# Side-chain swaps in an antibody Fv against a mycobacterial CdiI-domain protein

The target was a CdiI immunity protein domain-containing protein from Mycobacteriaceae, possibly just one domain of it: MTLGDDFSLSDAIALYLKRYPGKNDEEFNAQYGSASDSALAGVKSILREAMQIEPDWDRLSLNEAGDYVESVIHDRYPDLNAKALEAIGNYYTFLMR

The starting antibody Fv was: VH: QVQLVQSGAEVKKPGSSVKVSCKASGYTFTNSIFSWVRQAPGQGLEWMGRIPSYDGITNYAQKFQGRVTITADKSTSTAYMELSSLRSEDTAVYYCARIDLGGLDGSVLDYWGQGTTVTVSS VL: QSVLTQPPSASGTPGQRVTISCSGSSSNIGDYGVNWYQQLPGTAPKLLIYDALLDPRGVPDRFSGSKSGTSASLAISGLQSEDEADYYCAALDGSSLTIVFGGGIKLTVL

Backbone model:
Amino acid sequence: MTLGDDFSLSDAIALYLKRYPGKNDEEFNAQYGSASDSALAGVKSILREAMQIEPDWDRLSLNEAGDYVESVIHDRYPDLNAKALEAIGNYYTFLMR
Amino acid sequence: QVQLVQSGAEVKKPGSSVKVSCKASGYTFTNSIFSWVRQAPGQGLEWMGRIPSYDGITNYAQKFQGRVTITADKSTSTAYMELSSLRSEDTAVYYCARIDLGGLDGSVLDYWGQGTTVTVSS
Amino acid sequence: QSVLTQPPSASGTPGQRVTISCSGSSSNIGDYGVNWYQQLPGTAPKLLIYDALLDPRGVPDRFSGSKSGTSASLAISGLQSEDEADYYCAALDGSSLTIVFGGGIKLTVL
């Protein structure tokens, strides 16, 4: 996977997850037009990667696990901004509730 | 690979309790969430509740609140559902199912046990 | 009374395209994804289709799902005799944080 414009990926993540757990497909597709498939593939790839992280549940609460996931994703993708990382952490903690 | 194997069929009297087990294999049990779903004869699917294996904090459908207890045992990789004060209308097939962690909203049940028939009769 | 509404039955002939509907509300289908399960007689339900965000599953391409407003559809093209089953839609209900199901639809292949 190539991270050619990490600000663009950060914006895509934040926009796609803007109404999470509700869907934001209409706004996302309007923003990205013909690039929607490519942008969504990038978002999906990172969200799947986040859900594969296995926190140490013997040490961490759910919210701490979310923070841990944000830190691991940030280490792997250092150009993701704080808004995108927070959106990923909220996505993780909702699904793991 | 991923497999959920449930305990065998049960015949129960009204007023008693039943406890169904669901043993998981082929994935990390402690990083999983289980749901229980039942299906009465000739009827549709009915969600009963769920449990995250890692913290045990359950969420139950209101219809079953007070009668259902869902638990998980990390040491045996087994989830349990116990239904008390059984009535004839509780006759059903009871399924355990795993929530797909890759799902957008946590409603996707990607693997199901084979089902456990519980018959409640006098 | 199921929370999501499905017609009780549908039918088609081999090779046809069949569309199965599911109707809900803003608190479930309106805000969340829709999942579809196939149940063959005497077996457990099997996840067939969910929101495209989280593919792939090894489900044949002739199955496809769509959603508009508070309604969803499952389309089966190239209908085959082994598609004869009960089909259930499901969604998260955000008002109760529960999973809600349709009543199921029996598909007969003639």

The site combined helical target residues, including R19, F94 and M96, with loop residues at Y20 to K23, E54, W57 and R97. Binder residues below carry HC (heavy chain) or LC (light chain), and unprefixed residues belong to the target. Numbering runs sequentially along each chain, without an antibody scheme.

All structures and binding effects here were predicted by computer, not measured. Each trial was compared with the parent, meaning the best design up to that point.

## 1. HC position 101 and LC position 92

Swapping L to Y at HC position 101 and L to M at LC position 92 gave a design that ranked lower than the parent. HC Y101 kept the leucine's contact with M96 and also reached M51, while LC M92 still lay against F94. HC Y54 even picked up L62, so the contacts did not explain the drop.

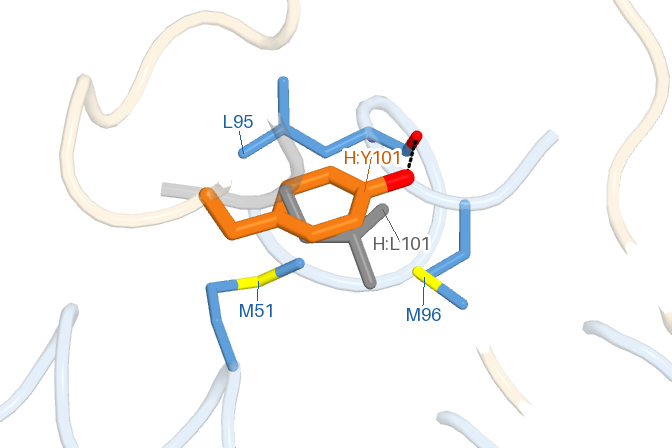
L to Y at HC position 101, with the old side chain gray, the new one orange, and target M51, L95 and M96 blue. Throughout, dashed lines are the polar contacts of just the one model drawn; only those that persist from model to model count as bonds in the text.

## 2. HC position 50

With R to D at HC position 50, predicted affinity fell sharply. This CDR-H2 arginine had hydrogen-bonded to the backbone of R97, and the variant could not be placed reliably on the target. Aspartate is shorter and cannot donate a hydrogen bond to a backbone carbonyl, which probably mattered.

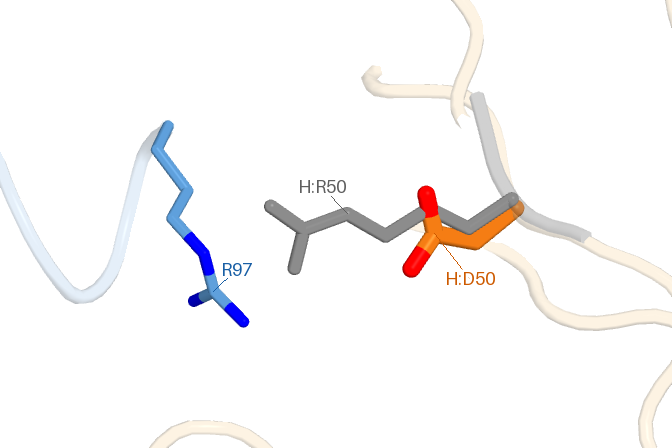
R to D at HC position 50, shown with target R97.

## 3. LC position 51

D to R at LC position 51 was predicted to destabilize the complex severely. The CDR-L2 aspartate had formed a salt bridge with K23, whereas the arginine variant had no dependable binding geometry. Putting a positive charge beside a lysine likely turned attraction into repulsion.

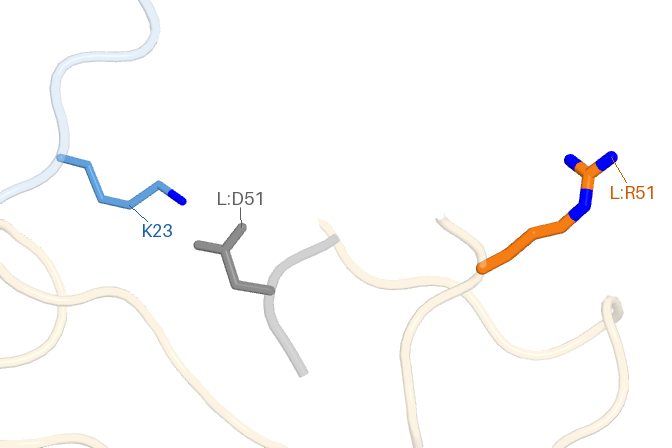
D to R at LC position 51 near target K23, with the variant laid onto the parent's pose.

## 4. HC position 104 and LC position 99

Combining L to P at HC position 104 with I to E at LC position 99 was expected to make a much weaker binder. HC L104 had rested against Y20 and K23, its backbone hydrogen-bonding to Y20, while LC I99 had no lasting target contact. No trustworthy complex emerged. Proline lacks a backbone NH and could have distorted CDR-H3, but the new glutamate may also have contributed.

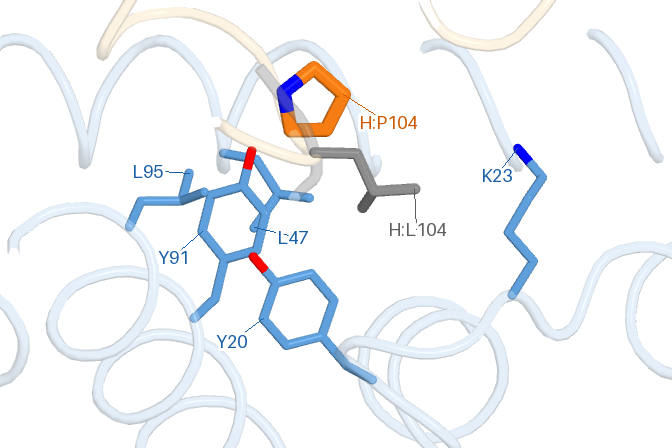
L to P at HC position 104, laid onto the parent's pose among target Y20, K23, L47, Y91 and L95.

## 5. LC positions 32 and 92

The variant with Y to N at LC position 32 and L to Y at LC position 92 was predicted to bind more weakly. LC Y32 had sat against P21, but asparagine only grazed P21 and K23. LC position 92 kept its contact with F94. Aromatic rings pair well with proline, so losing that ring was a plausible cause, though neither swap was tested alone.

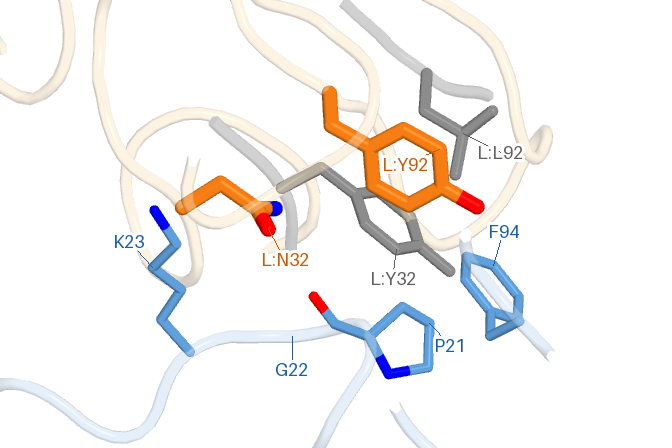
Y to N at LC position 32 and L to Y at LC position 92, with target P21, G22, K23 and F94.

## 6. HC position 103 and LC position 32

Predicted affinity fell with G to Y at HC position 103 plus Y to F at LC position 32. HC G103 had brushed Y91 and L95, yet the tyrosine found no consistent partner, and HC I33 lost its contact with M96. LC F32 still met P21. That cast suspicion on the glycine swap, without clearing the loss of the LC hydroxyl.

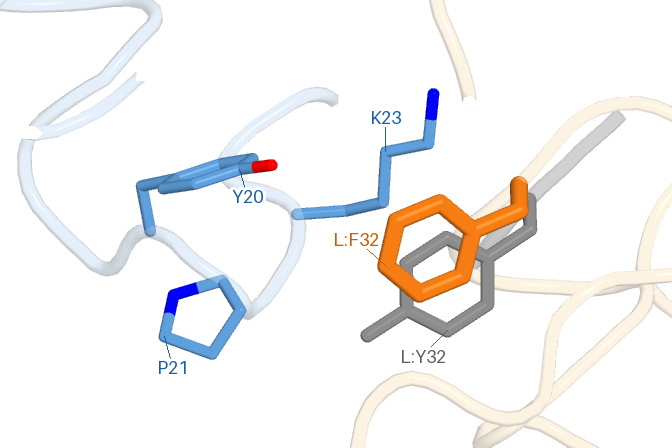
Y to F at LC position 32 beside target Y20, P21 and K23, with the parent laid onto the new pose.

## 7. HC position 103

On its own, G to Q at HC position 103 ranked lower. Glycine's faint contacts gave way to a hydrogen bond from the glutamine's backbone to Y91. HC N31 traded its bond to W57 for one to the I53 backbone, HC R50 bonded to the L95 backbone, and HC L101 reached M51. These gains did not account for the result, and the loop may have needed glycine's conformational freedom.

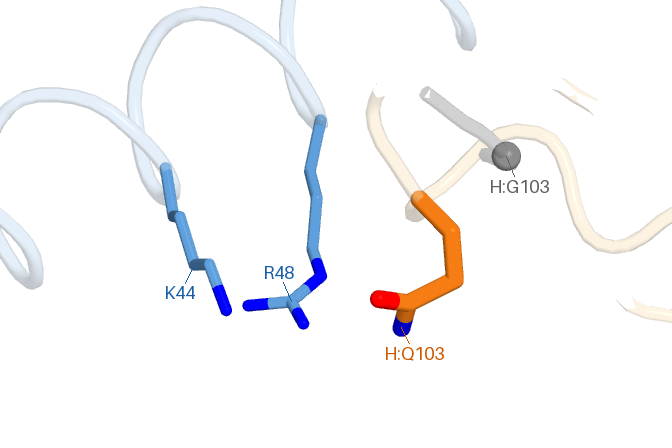
G to Q at HC position 103, with target K44 and R48.

## 8. HC position 103

G to L at HC position 103 was predicted to bind far more weakly. Leucine made no sustained target contact where glycine had skimmed Y91 and L95, and HC N31 lost its bond to W57. The neighbors did gain contacts: HC L101 with M51, the HC G102 backbone with R48, and HC L104 with Y91. As with tyrosine and glutamine, a side chain here probably strained the loop.

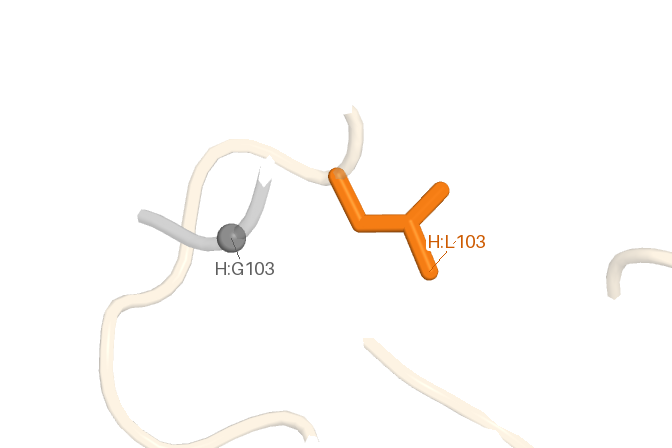
G to L at HC position 103, with no target residue near enough to draw.

## 9. HC positions 103 and 104

Pairing G to L at HC position 103 with L to T at HC position 104 ranked far below the parent. The glycine's light contacts and the hold of HC L104 on Y20 and K23 gave way to an uncertain pose. Threonine offers less nonpolar surface, but the glycine swap alone had already been very costly, so threonine's share was unclear.

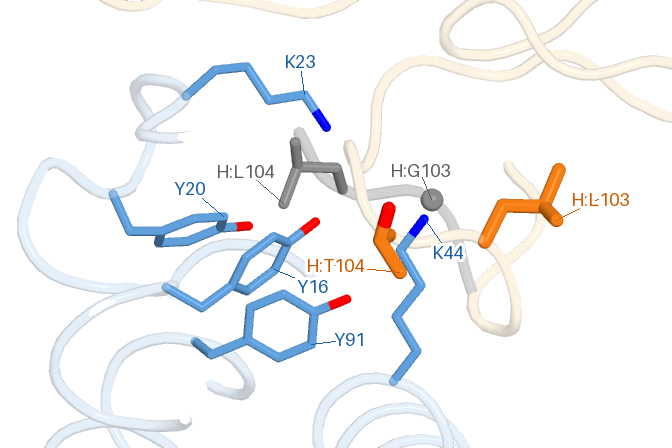
G to L at HC position 103 and L to T at HC position 104, with target Y16, Y20, K23, K44 and Y91.

## 10. HC position 57

I to T at HC position 57 ranked higher, and this design became the parent. Neither residue engaged the target consistently. Elsewhere, HC R50 settled against R97, HC L101 reached M51, and HC N31 moved its hydrogen bond from W57 to the M51 backbone. The benefit was presumably indirect, perhaps because a smaller, more polar residue let CDR-H2 sit differently.

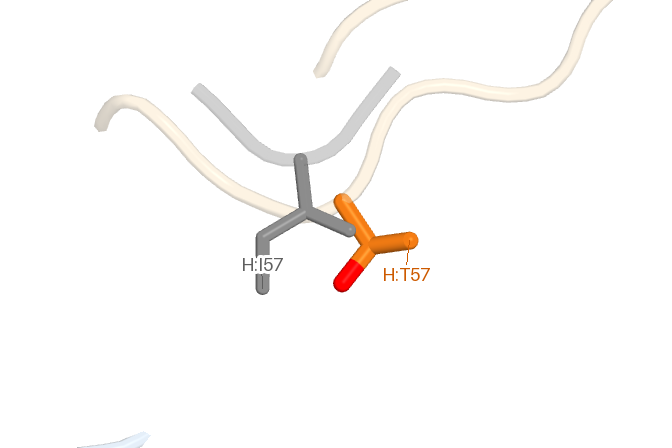
I to T at HC position 57, with no target residue within drawing range.

## 11. HC position 102 and LC position 33

Predicted affinity rose with G to N at HC position 102 and G to D at LC position 33, and both were carried forward. LC D33 formed a salt bridge with K23, which glycine had hardly reached. HC position 102 exchanged a glancing contact with Y91 for one with R48.

HC N31 gained hydrogen bonds to W57 and the I53 backbone, and HC R50 to the L95 backbone, while HC T28 lost its bond to E54. The new charge pair was an appealing explanation, but this trial could not separate the swaps.

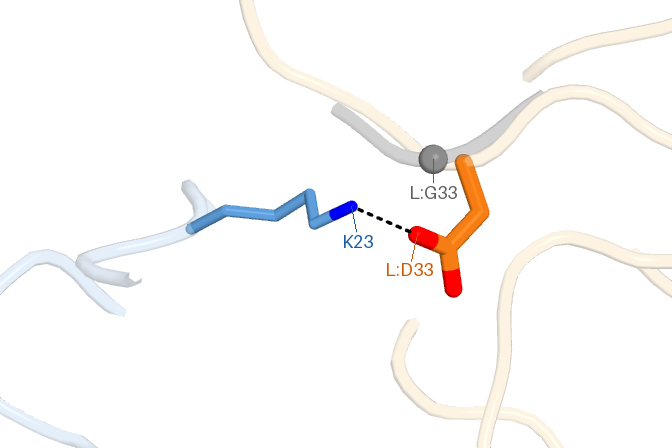
G to D at LC position 33, next to target K23.

## 12. HC position 30

T to S at HC position 30 left predicted affinity about the same, so the parent stayed. Threonine had hydrogen-bonded to E54, while serine only brushed E54 and W57. That bond apparently contributed little, as is common when water can compete for a polar group.

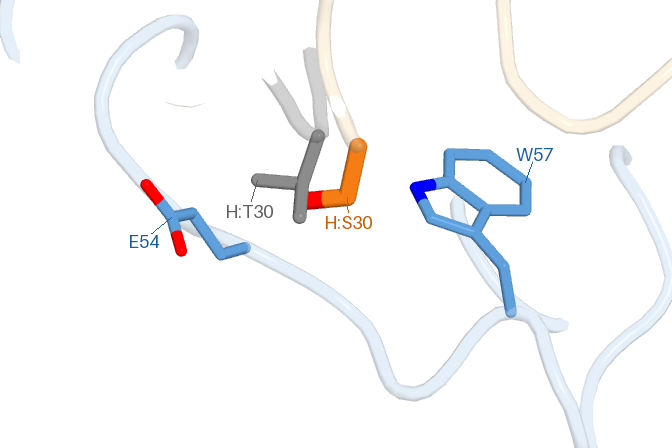
T to S at HC position 30, with target E54 and W57.

## 13. HC position 105 and LC position 31

Together, D to S at HC position 105 and D to T at LC position 31 were predicted to destabilize the complex. LC D31 had made a salt bridge with R19 and a backbone-to-backbone hydrogen bond with K23, but threonine merely grazed G22 and K23. HC position 105 kept faint contacts with F94 and L95 and lost those with Y20 and P21, while LC L92 gained contact with F94. The LC losses looked the likelier cause, although both swaps removed negative charge.

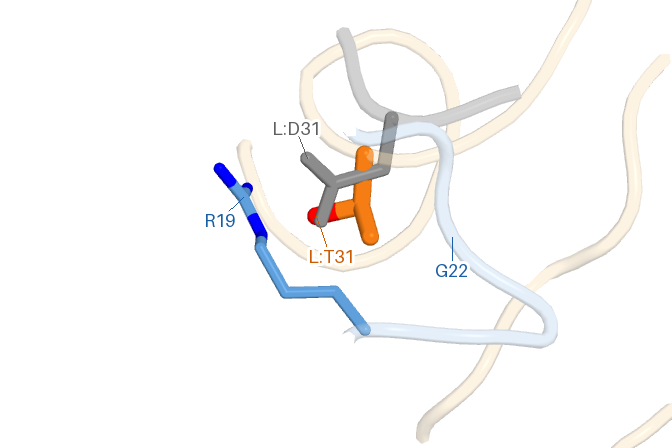
D to T at LC position 31, with target R19 and G22.

## 14. HC position 53

The design with S to G at HC position 53 was predicted to bind more tightly and took over as parent. Neither residue had a regular target partner. HC T28 regained its hydrogen bond and packing with E54, and LC D51 formed a salt bridge with K44. Meanwhile, HC P52 stopped resting on R97, as did HC L104 on Y20. Glycine may have relaxed CDR-H2 enough to reseat the Fv.

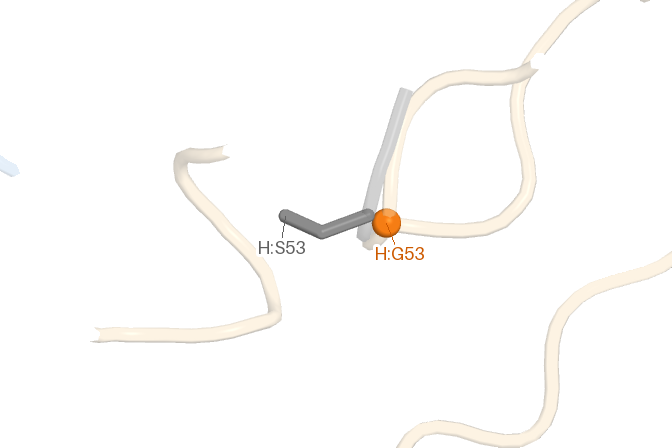
S to G at HC position 53, with no target residue close enough to show.

## 15. LC position 97

L to V at LC position 97 ranked about level with the parent and was not kept. Both residues lay against F94 and hydrogen-bonded to R97 through their own backbone. The smaller hydrophobic side chain seemed sufficient for the same job.

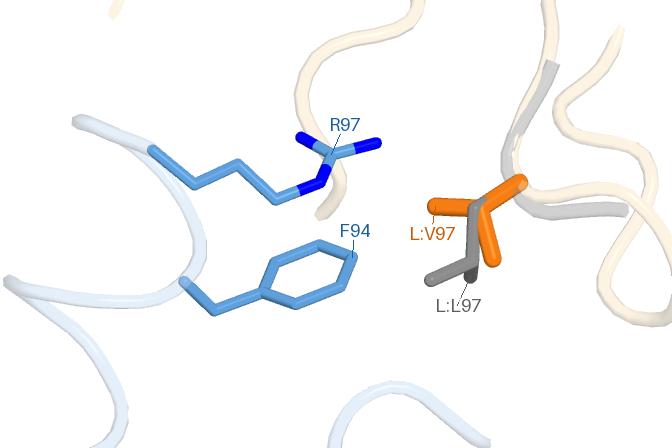
L to V at LC position 97, with target F94 and R97.

## 16. HC position 54

After Y to I at HC position 54, the design was expected to be a far weaker binder. Tyrosine had lain against W57 and M96 and hydrogen-bonded to the M96 backbone. Isoleucine retained only the W57 contact, suggesting that this spot needed the ring's reach and its hydroxyl as well as hydrophobicity.

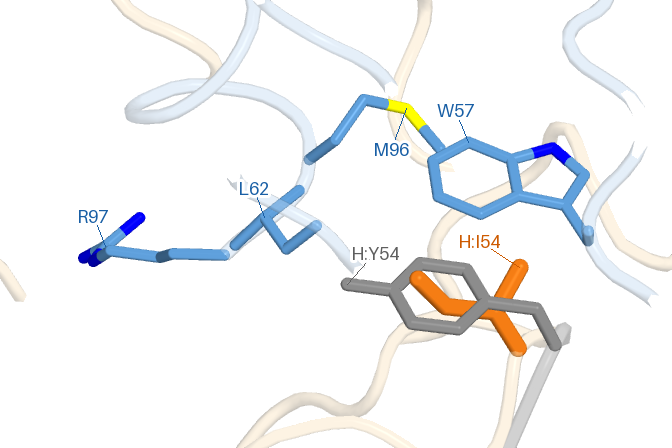
Y to I at HC position 54, with target W57, L62, M96 and R97.

## 17. HC positions 31 and 102

N to K at HC position 31, together with N to G at HC position 102, lowered predicted affinity. Lysine stayed against E54, adding a salt bridge to it and a hydrogen bond to Q52, but gave up asparagine's bond to W57. Restoring glycine removed the packing that HC N102 had by then developed with R48. HC T28 also let go of E54, and LC D51 of K44. The losses apparently outweighed the new charge pair, though neither swap could be blamed alone.

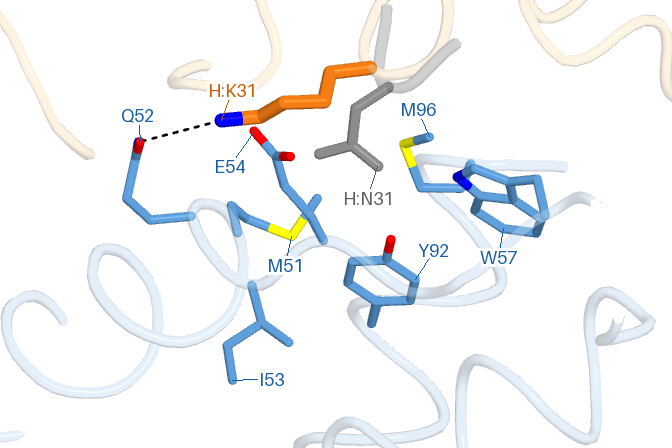
N to K at HC position 31, with target residues including Q52, E54 and W57.

## The final design and what the target wants

The best design overall came from trial 14: VH: QVQLVQSGAEVKKPGSSVKVSCKASGYTFTNSIFSWVRQAPGQGLEWMGRIPGYDGTTNYAQKFQGRVTITADKSTSTAYMELSSLRSEDTAVYYCARIDLNGLDGSVLDYWGQGTTVTVSS VL: QSVLTQPPSASGTPGQRVTISCSGSSSNIGDYDVNWYQQLPGTAPKLLIYDALLDPRGVPDRFSGSKSGTSASLAISGLQSEDEADYYCAALDGSSLTIVFGGGIKLTVL

It ranked far higher than the start and had a confidently predicted interface. It carried S to G at HC position 53, I to T at HC position 57, G to N at HC position 102 and G to D at LC position 33.

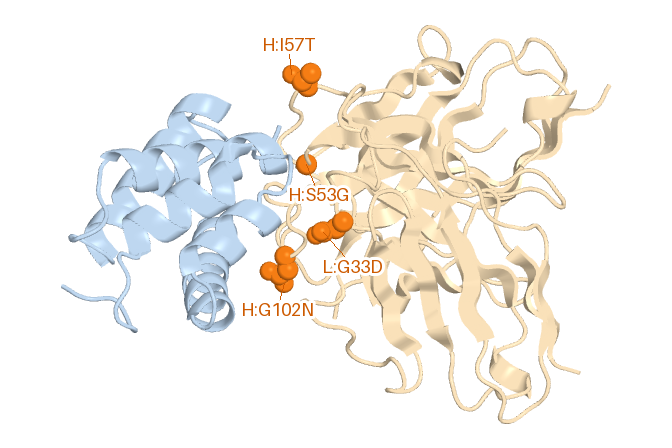
The whole final complex, with the target pale blue, the binder pale orange and side chains that differ from the start as orange spheres.

The predictions favored an acidic LC surface facing the target's basic residues: LC D31 with R19, LC D33 with K23 and LC D51 with K44. They also favored an aromatic ring at LC position 32 against P21, and accepted either leucine or valine at LC position 97 against F94.

On the HC, the clearest preferences were tyrosine at position 54 for W57 and M96, and arginine at position 50 for the L95 and R97 backbone, despite the like charge of R97. Nonpolar HC I33 and HC L101 covered M96, while HC L104 met Y16 and Y91. Polar HC T28 and HC N31 held the E54 and W57 loop, HC N102 lay against R48, and framework HC K74 paired with D58.

Small residues were preferred at some positions with little direct contact, namely glycine at HC positions 53 and 103 and threonine at HC position 57. The predictions argued against reversing the charge at HC position 50 or LC position 51, replacing the ring of HC Y54, or adding bulk at HC position 103, even when that brought extra contacts.